# Fitting a nanobody to a helical site on a bacteriocin biosynthesis protein

This site asks a binder to cover a hydrophobic helical surface while finding partners for the charged and polar groups around it, which are costly to strip of water. The target is a bacterial thiopeptide-type bacteriocin biosynthesis domain-containing protein, and the binder is a 113-residue nanobody. Nothing here is measured: structures and outcomes alike are computed predictions.

Target sequence: MELMILYHQAFDLYHSVYRLLQILTYFDRNEYVEVERLRIWDFYLLFPNKMSNIKLKRDEKDVRLMIKIFILKDSNPYELLSDNRKMFEKIKPYQLGALKCLASYGIIDKDYLHSNRVTIVSKKILSTYTSKFEPLEPKEVNAIRLLTSHFYLMPLFGEFGLKARTQLLESKYDA

Starting nanobody: DVQLQASGGGSVQAGGSLRLSCVASQNLSGFRLFGWYRQVPGSQRERVALIFDQNTLYAGSVEGRFTISRDNAKNSIYLQMNNLKPEDSAVYYCRAYGSDSYWGQGTQVTVSS

Predicted structure:
């Protein structure tokens, strides 16, 4: 039994805060993001190889190719055994706890968070927390940038929305 | 609605060079994935080059000869085509990847032997 089965960064509040700060830094828009969309992005930052399972339209072959070449890491046999939906539910308390921490420090807007929306109070405040971070590895940067661009430009809901493509959240009846 | 305008095509002899430009009607700063395609009459469009931030990918037939690049300040995507061959003759299309795919109108490249 490998030690990583007993512990994973997904179940660490500090690491969850770190990942959300990185995602918000790369989200280069003056717009809010839905909490559920941000949770989905964070899941794929944690498990980038699972991006190969995202449903893509027929005309998105190039997106699948870019994921394969520039994002996927060498396979981890133990990662392939995990149930995505079960893991996504297990990380939720850490993701939400991290969002509460960010709001309490004035990094994200508390009132927007109450409405399940995440918006940065200011990029200057965000940068004061992130300026000392080590650079992400190139494949991690590629993942974040694709998630915060292509996987933002689509709706969250609907037949080809991010929820339907990833199947990490419960069915359309949850919306 | 994103409207793309491709230009820079023309006639050139084998071994020559051309630079294609694709200018968007609106800001592409939120878009990260772009491509160039080409089409010969009677065939499907084929991928020539992709750019995703600093990452590029080329069709094997053009690798080493073509360079895709992006200029965010000019809202433009380029394809530098060097050492052109007759088999490069086609209509070239640029593409941006958003909620849907956005295609430019083509620009004709003709390479004579």
């Amino acid at each position: 039994m490998e030690l990583m089965i007993l512990y994973h960064q997904a179940f660490d509040l500090y690491h969850s805060v770190y990942r959300l700060l990185q995602i918000l830094t790369y989200f280069d828009r003056n717009e809010y993001v839905e909490v559920e969309r941000l949770r989905i992005w964070d899941f794929y930052l944690l498990f980038p190889n699972k991006m190969s399972n995202i449903k893509l339209k027929r005309d998105e072959k190039d997106v699948r190719l870019m994921i394969k070449i520039f994002i996927l890491k060498d396979s981890n046999p133990y990662e392939l055994l995990s149930d995505n939906r079960k893991m996504f539910e297990k990380i939720k308390p850490y993701q939400l706890g991290a969002l509460k921490c960010l709001a309490s420090y004035g990094i994200i807007d508390k009132d927007y968070l109450h409405s399940n929306r995440v918006t940065i109070v200011s990029k200057k405040i965000l940068s004061t927390y992130t300026s000392k971070f080590e650079p992400l590895e190139p494949k991690e940067v590629n993942a974040i940038r694709l998630l915060t661009s292509h996987f933002y430009l689509m709706p969250l809901f609907g037949e080809f929305g991010l929820k339907a493509r990833t199947q990490l959240l419960e069915s359309k009846y949850d919306a | 609605d994103v409207q793309l305008q491709a230009s820079g095509g023309g006639s050139v002899q084998a071994g020559g060079s051309l630079r294609l430009s694709c200018v968007a009607s609106q800001n592409l700063s939120g878009f990260r994935l772009f491509g160039w395609y080409r089409q010969v009459p009677g065939s499907q469009r084929e991928r020539v080059a992709l750019i995703f931030d600093q990452n590029t990918l080329y069709a094997g037939s053009v690798e080493g000869r073509f360079t895709i690049s992006r200029d965010n300040a000019k809202n433009s995507i380029y394809l530098q085509m060097n050492n052109l061959k007759p088999e490069d003759s086609a209509v070239y299309y640029c593409r941006a990847y958003g909620s849907d795919s956005y295609w430019g109108q083509g620009t004709q490249v003709t390479v004579s032997s």

Numbering runs sequentially along each chain, without an antibody scheme. At the start, CDR2 residues Leu50, Phe52 and Leu57 cover target Leu65, Met66, Ile69 and Leu146, with CDR1 alongside. The nanobody's Tyr37, Arg47, Arg95 and Tyr97 converge on target Asp62, while its Asp53 pairs with target Arg145. Each round mutates the best design so far, called the parent.

## Round 1: L57I

Given L57I, the model expects improved binding. In CDR2, leucine rests against target Leu65 and Ile69; isoleucine keeps both and adds Met66 and Phe70. Branching closer to the backbone apparently fits this hydrophobic patch better at the same volume. This variant becomes the parent.

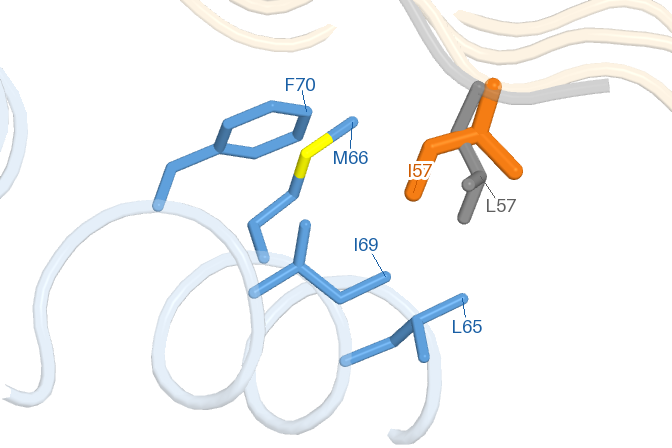
L57I, with the old side chain in gray, the new in orange, and target Leu65, Met66, Ile69 and Phe70 in blue. These views use one predicted model apiece and draw its polar contacts as dashes; a bond that most other predictions lack is treated as absent in the text.

## Round 2: I57W

The predicted effect of I57W on binding is strongly negative. Tryptophan retains only target Leu65 from that patch, and a new contact between binder Leu33 and target Asp62 does not compensate. The indole is probably too large to settle there, so Ile57 stays.

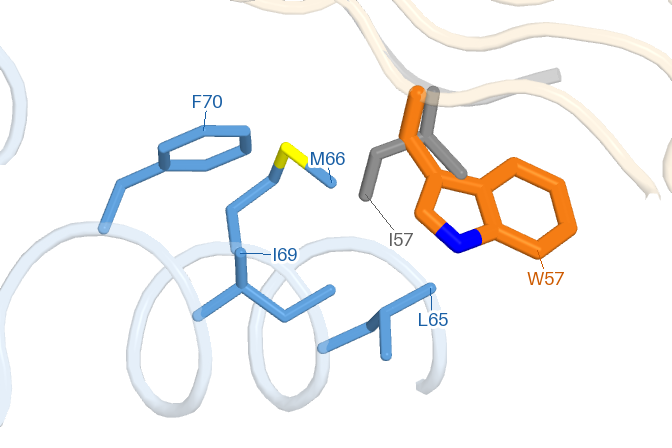
I57W beside target Leu65, Met66, Ile69 and Phe70.

## Round 3: Y97V and G98Y

Together, Y97V and G98Y weaken modelled binding. In CDR3, Tyr97 hydrogen-bonds to target Asp62, whereas valine simply lies against Lys61, Asp62 and Leu65. Binder Gly98 grazes target His150 and Leu153, but its replacement makes a backbone-to-backbone hydrogen bond with Asp62. The whole nanobody docks differently, and neither mutation can be blamed alone. Both are dropped.

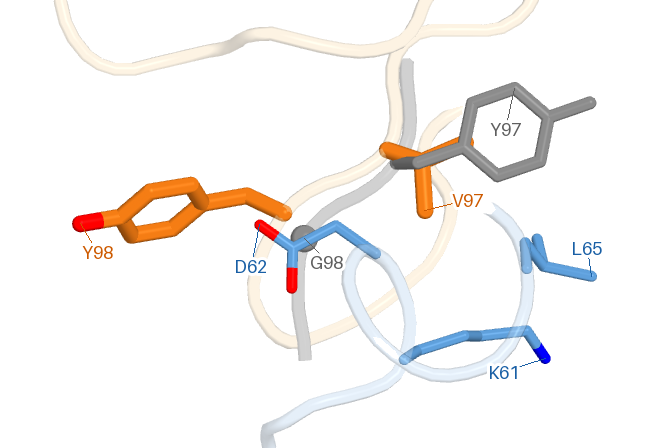
Y97V and G98Y near target Lys61, Asp62 and Leu65, with the old binder superposed on the new pose.

## Round 4: R32P

For the R32P variant, predicted affinity stays about level with the parent's. Proline removes a CDR1 positive charge from beside target Arg145 and keeps the contact with Ser149, while binder Leu33 picks up target Asp62. The repulsion may be mild, or its relief offset by another cost. The parent keeps Arg32.

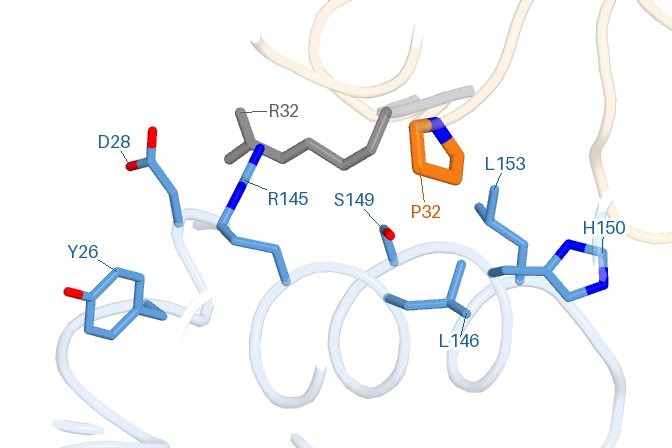
R32P with target residues including Arg145, Ser149, His150 and Leu153.

## Round 5: G98K

With G98K, the model expects diminished binding. The pose changes, and lysine skims target Lys61 and Asp62 instead of His150 and Leu153, forming no salt bridge. Glycine may allow a loop shape that a side chain disturbs, and it is retained.

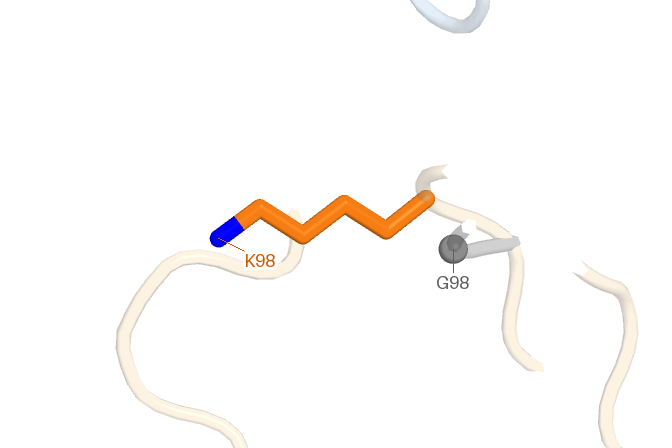
G98K, with the old binder superposed on the new pose and no target residue near enough to draw.

## Round 6: R95H and S99E

The computed effect of R95H with S99E is strongly negative. The nanobody can no longer be placed reliably, so its new contacts are unknown. In the parent, Arg95 forms a salt bridge with target Asp62 and a hydrogen bond to the Asp59 backbone, while binder Ser99 only brushes the surface. A shorter, mostly neutral histidine would plausibly lose that anchor, but the glutamate could also contribute. Neither is kept.

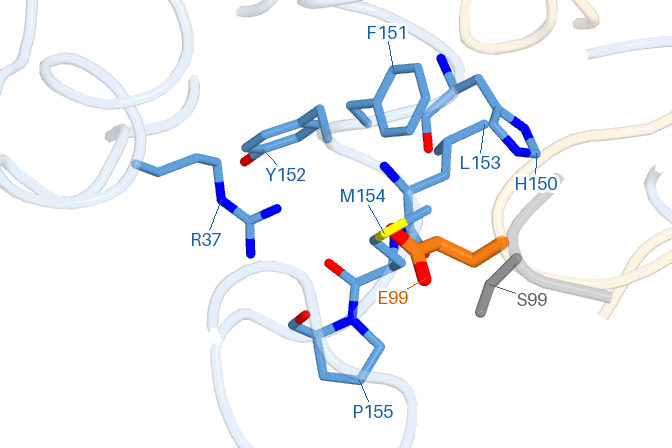
S99E, with the variant superposed on the parent's pose, near target residues including Leu153, Met154 and Pro155.

## Round 7: D100E

D100E leaves predicted binding much as it is. Binder Asp100 forms a salt bridge with target Lys57, whereas glutamate finds no lasting partner. That bridge seems to be worth little, as is common for ion pairs open to water. The parent is unchanged.

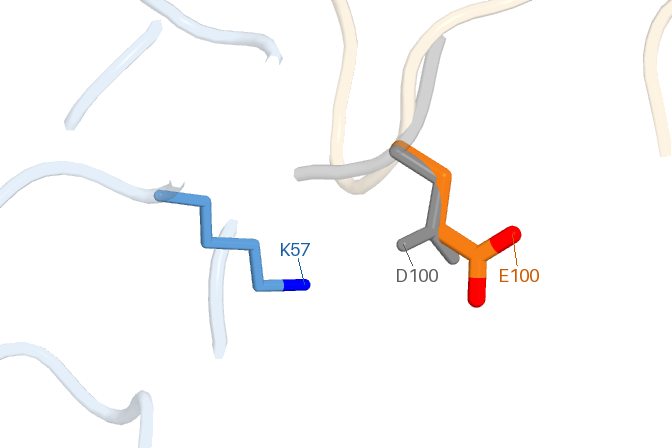
D100E beside target Lys57.

## Round 8: R32P and L33T

For the variant with R32P and L33T, predicted affinity rises. Pro32 now lies against target His150 and Leu153 as well as Ser149. Binder Thr33 gives up leucine's contact with target Val63, keeps Met66 and hydrogen-bonds to His150. Nearby, binder Tyr97 gains target His150, while binder Gly30, Phe31 and Leu50 lose their respective contacts with target Arg29, Leu153 and Met66.

Since R32P alone is neutral, the gain appears to need threonine, by itself or with proline's help. Its small polar side chain offers the imidazole a partner that leucine cannot. Both mutations are carried forward.

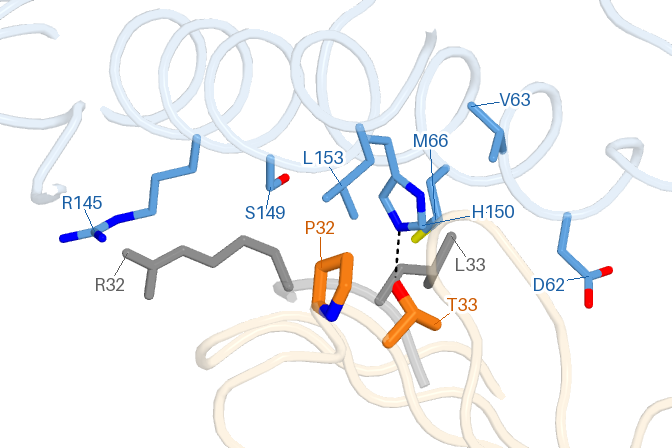
R32P and L33T with target residues including Val63, Met66, Ser149, His150 and Leu153.

## Round 9: Y97V and G98Y

Given Y97V and G98Y on this new parent, the model expects greatly diminished binding. Tyr97 here contacts target Glu60, Val63 and His150; valine keeps only His150, which binder Tyr98 scarcely reaches. Alongside G98K, this casts suspicion on replacing the glycine, although the mutations are not separated. The pair is discarded.

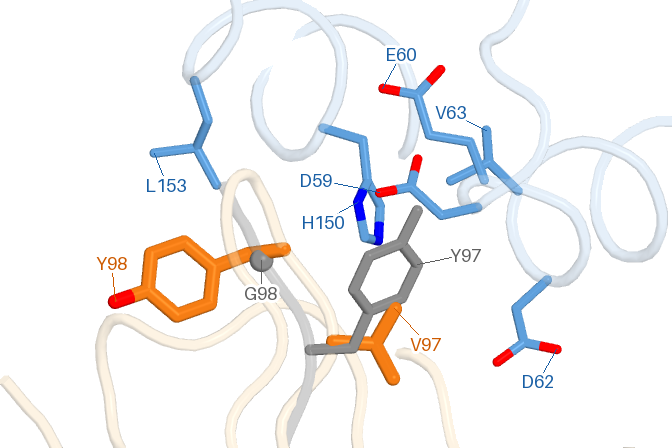
Y97V and G98Y with target residues including Glu60, Val63, His150 and Leu153.

## Round 10: Y97V and S99R

The predicted effect of Y97V with S99R is positive. Valine again keeps only target His150, and arginine, like the serine before it, grazes target Leu153, now also brushing Pro155. These contacts do not explain the gain, and neither mutation can take sole credit. Valine is evidently acceptable in this company, which further implicates G98Y in the previous round. Val97 and Arg99 enter the parent.

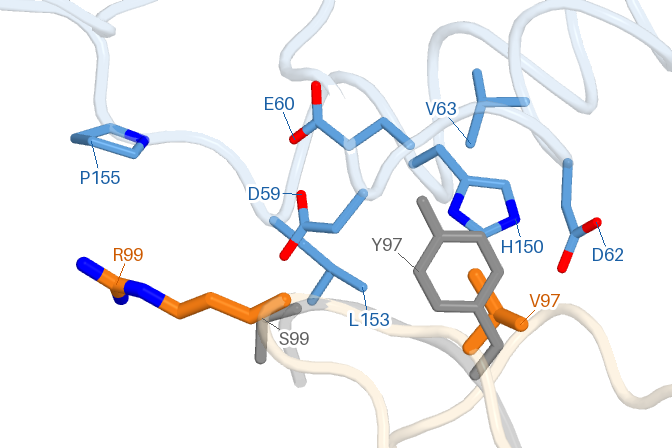
Y97V and S99R with target residues including Glu60, Val63, His150, Leu153 and Pro155.

## Round 11: V97T

V97T leaves modelled binding essentially unaltered. Threonine has nearly valine's shape and sits against target His150 just as valine does, with no new hydrogen bond. A hydroxyl seems tolerated but unrewarded, and Val97 stays.

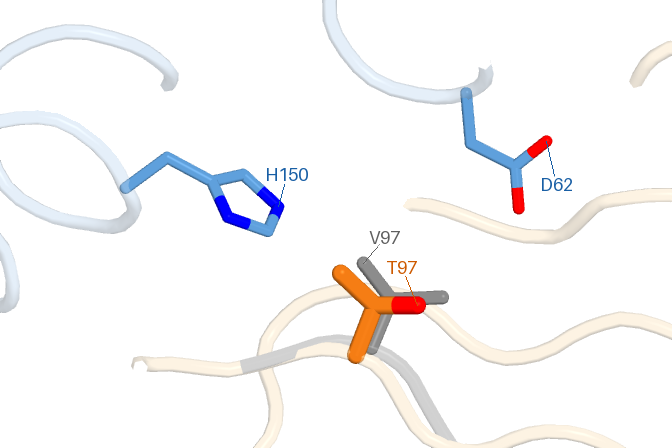
V97T beside target Asp62 and His150.

## Round 12: T33I

For the T33I variant, predicted affinity falls sharply. Isoleucine touches target Val63 and Met66, as the original leucine does, and loses the hydrogen bond to His150. Binder Phe52 and Val97 also let go of that histidine, and binder Pro32 loses target Leu153, with gains elsewhere failing to compensate. Because isoleucine preserves the beta branch, threonine's hydroxyl or smaller size is probably what matters. Thr33 remains.

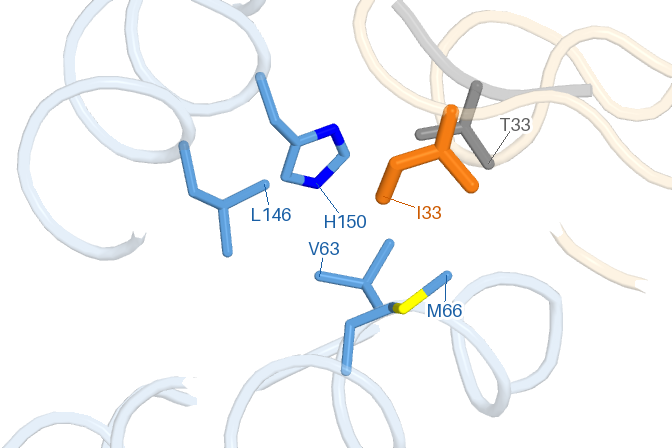
T33I among target Val63, Met66, Leu146 and His150.

## Round 13: P32L

Given P32L, the model expects much poorer binding. Proline fits against target Ser149, His150 and Leu153, but leucine yields no dependable docking to inspect. The ring may hold CDR1 in a shape that suits this parent, even though arginine and proline are interchangeable beside the earlier Leu33. Pro32 is kept.

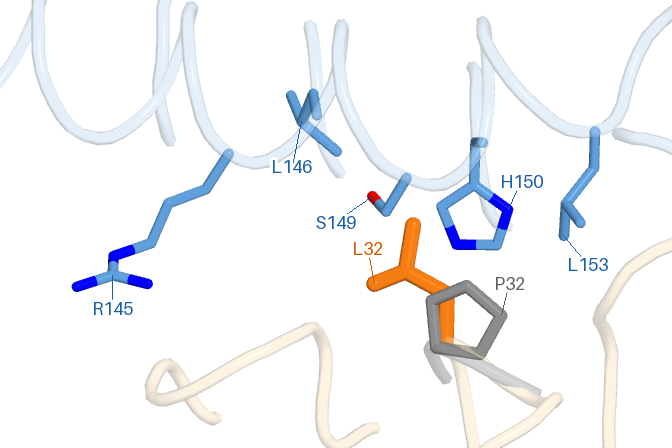
P32L, with the variant superposed on the parent's pose, near target Arg145, Leu146, Ser149, His150 and Leu153.

## Round 14: G30V and T56N

The computed effect of G30V with T56N on binding is negative. In CDR1, valine only skims target Leu153, as glycine does; in CDR2, asparagine loses threonine's faint touch on target Phe70. Such marginal contacts explain little, and altered backbone preferences in either loop could be responsible. The parent stands.

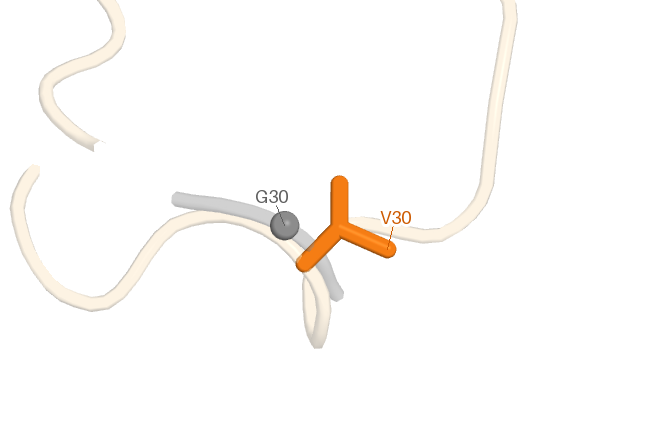
G30V, with no target residue close enough to draw.

## Round 15: F52M

F52M greatly weakens predicted binding. The CDR2 phenylalanine spans target Met66, Arg145, Leu146 and His150. Methionine keeps Met66 and Leu146 but trades the others for Phe70 and Asn142. Target His150 also loses its hydrogen bond with binder Thr33 and its contact with binder Val97. The flat, rigid ring apparently supports this cluster in a way a flexible chain cannot, so Phe52 stays.

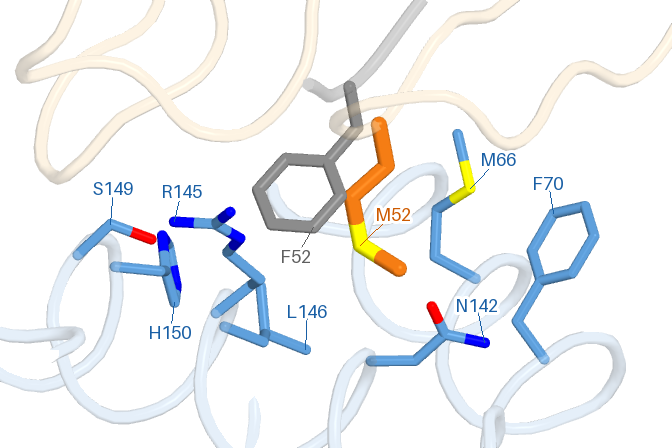
F52M with target residues including Met66, Phe70, Asn142, Arg145, Leu146 and His150.

## The resulting nanobody

The best design comes from round 10 and carries R32P, L33T, L57I, Y97V and S99R. It is predicted to bind far better than the starting nanobody, with a confidently modelled interface.

Final sequence: DVQLQASGGGSVQAGGSLRLSCVASQNLSGFPTFGWYRQVPGSQRERVALIFDQNTIYAGSVEGRFTISRDNAKNSIYLQMNNLKPEDSAVYYCRAVGRDSYWGQGTQVTVSS

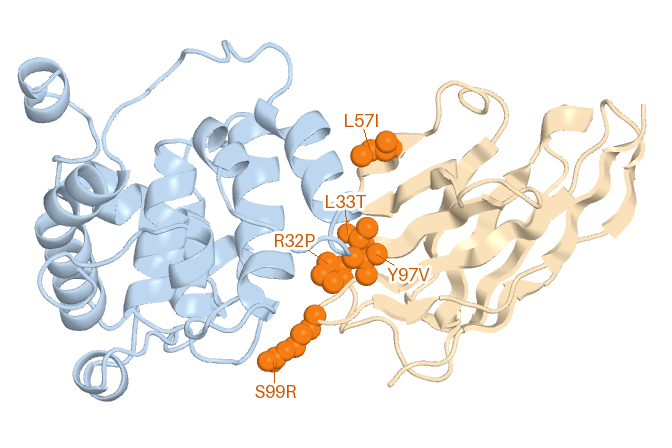
The final complex, with the target in pale blue, the nanobody in pale orange and the mutated side chains as orange spheres.

## What this target wants

The predictions favor close fit on the hydrophobic surface: a compact, branched Ile57 against target Leu65, Met66, Ile69 and Phe70, and an aromatic Phe52 reaching from target Met66 to His150. Around that histidine, they favor the binder's rigid Pro32 together with a small, hydrogen-bonding Thr33. Valine and threonine serve equally at binder position 97, at least alongside Arg99.

The favored design also retains its polar anchors, although none is tested alone. Binder Tyr37, Arg47 and Arg95 surround target Asp62, binder Asp53 pairs with target Arg145, and binder Asn55 hydrogen-bonds to target Asn142.

On the binder, the predictions argue against tryptophan at 57, methionine at 52, larger aliphatic replacements in the Pro32–Thr33 pair and bulky substitutes for Gly98. They also disfavor R95H with S99E, and G30V with T56N, while the salt bridge to target Lys57 appears dispensable.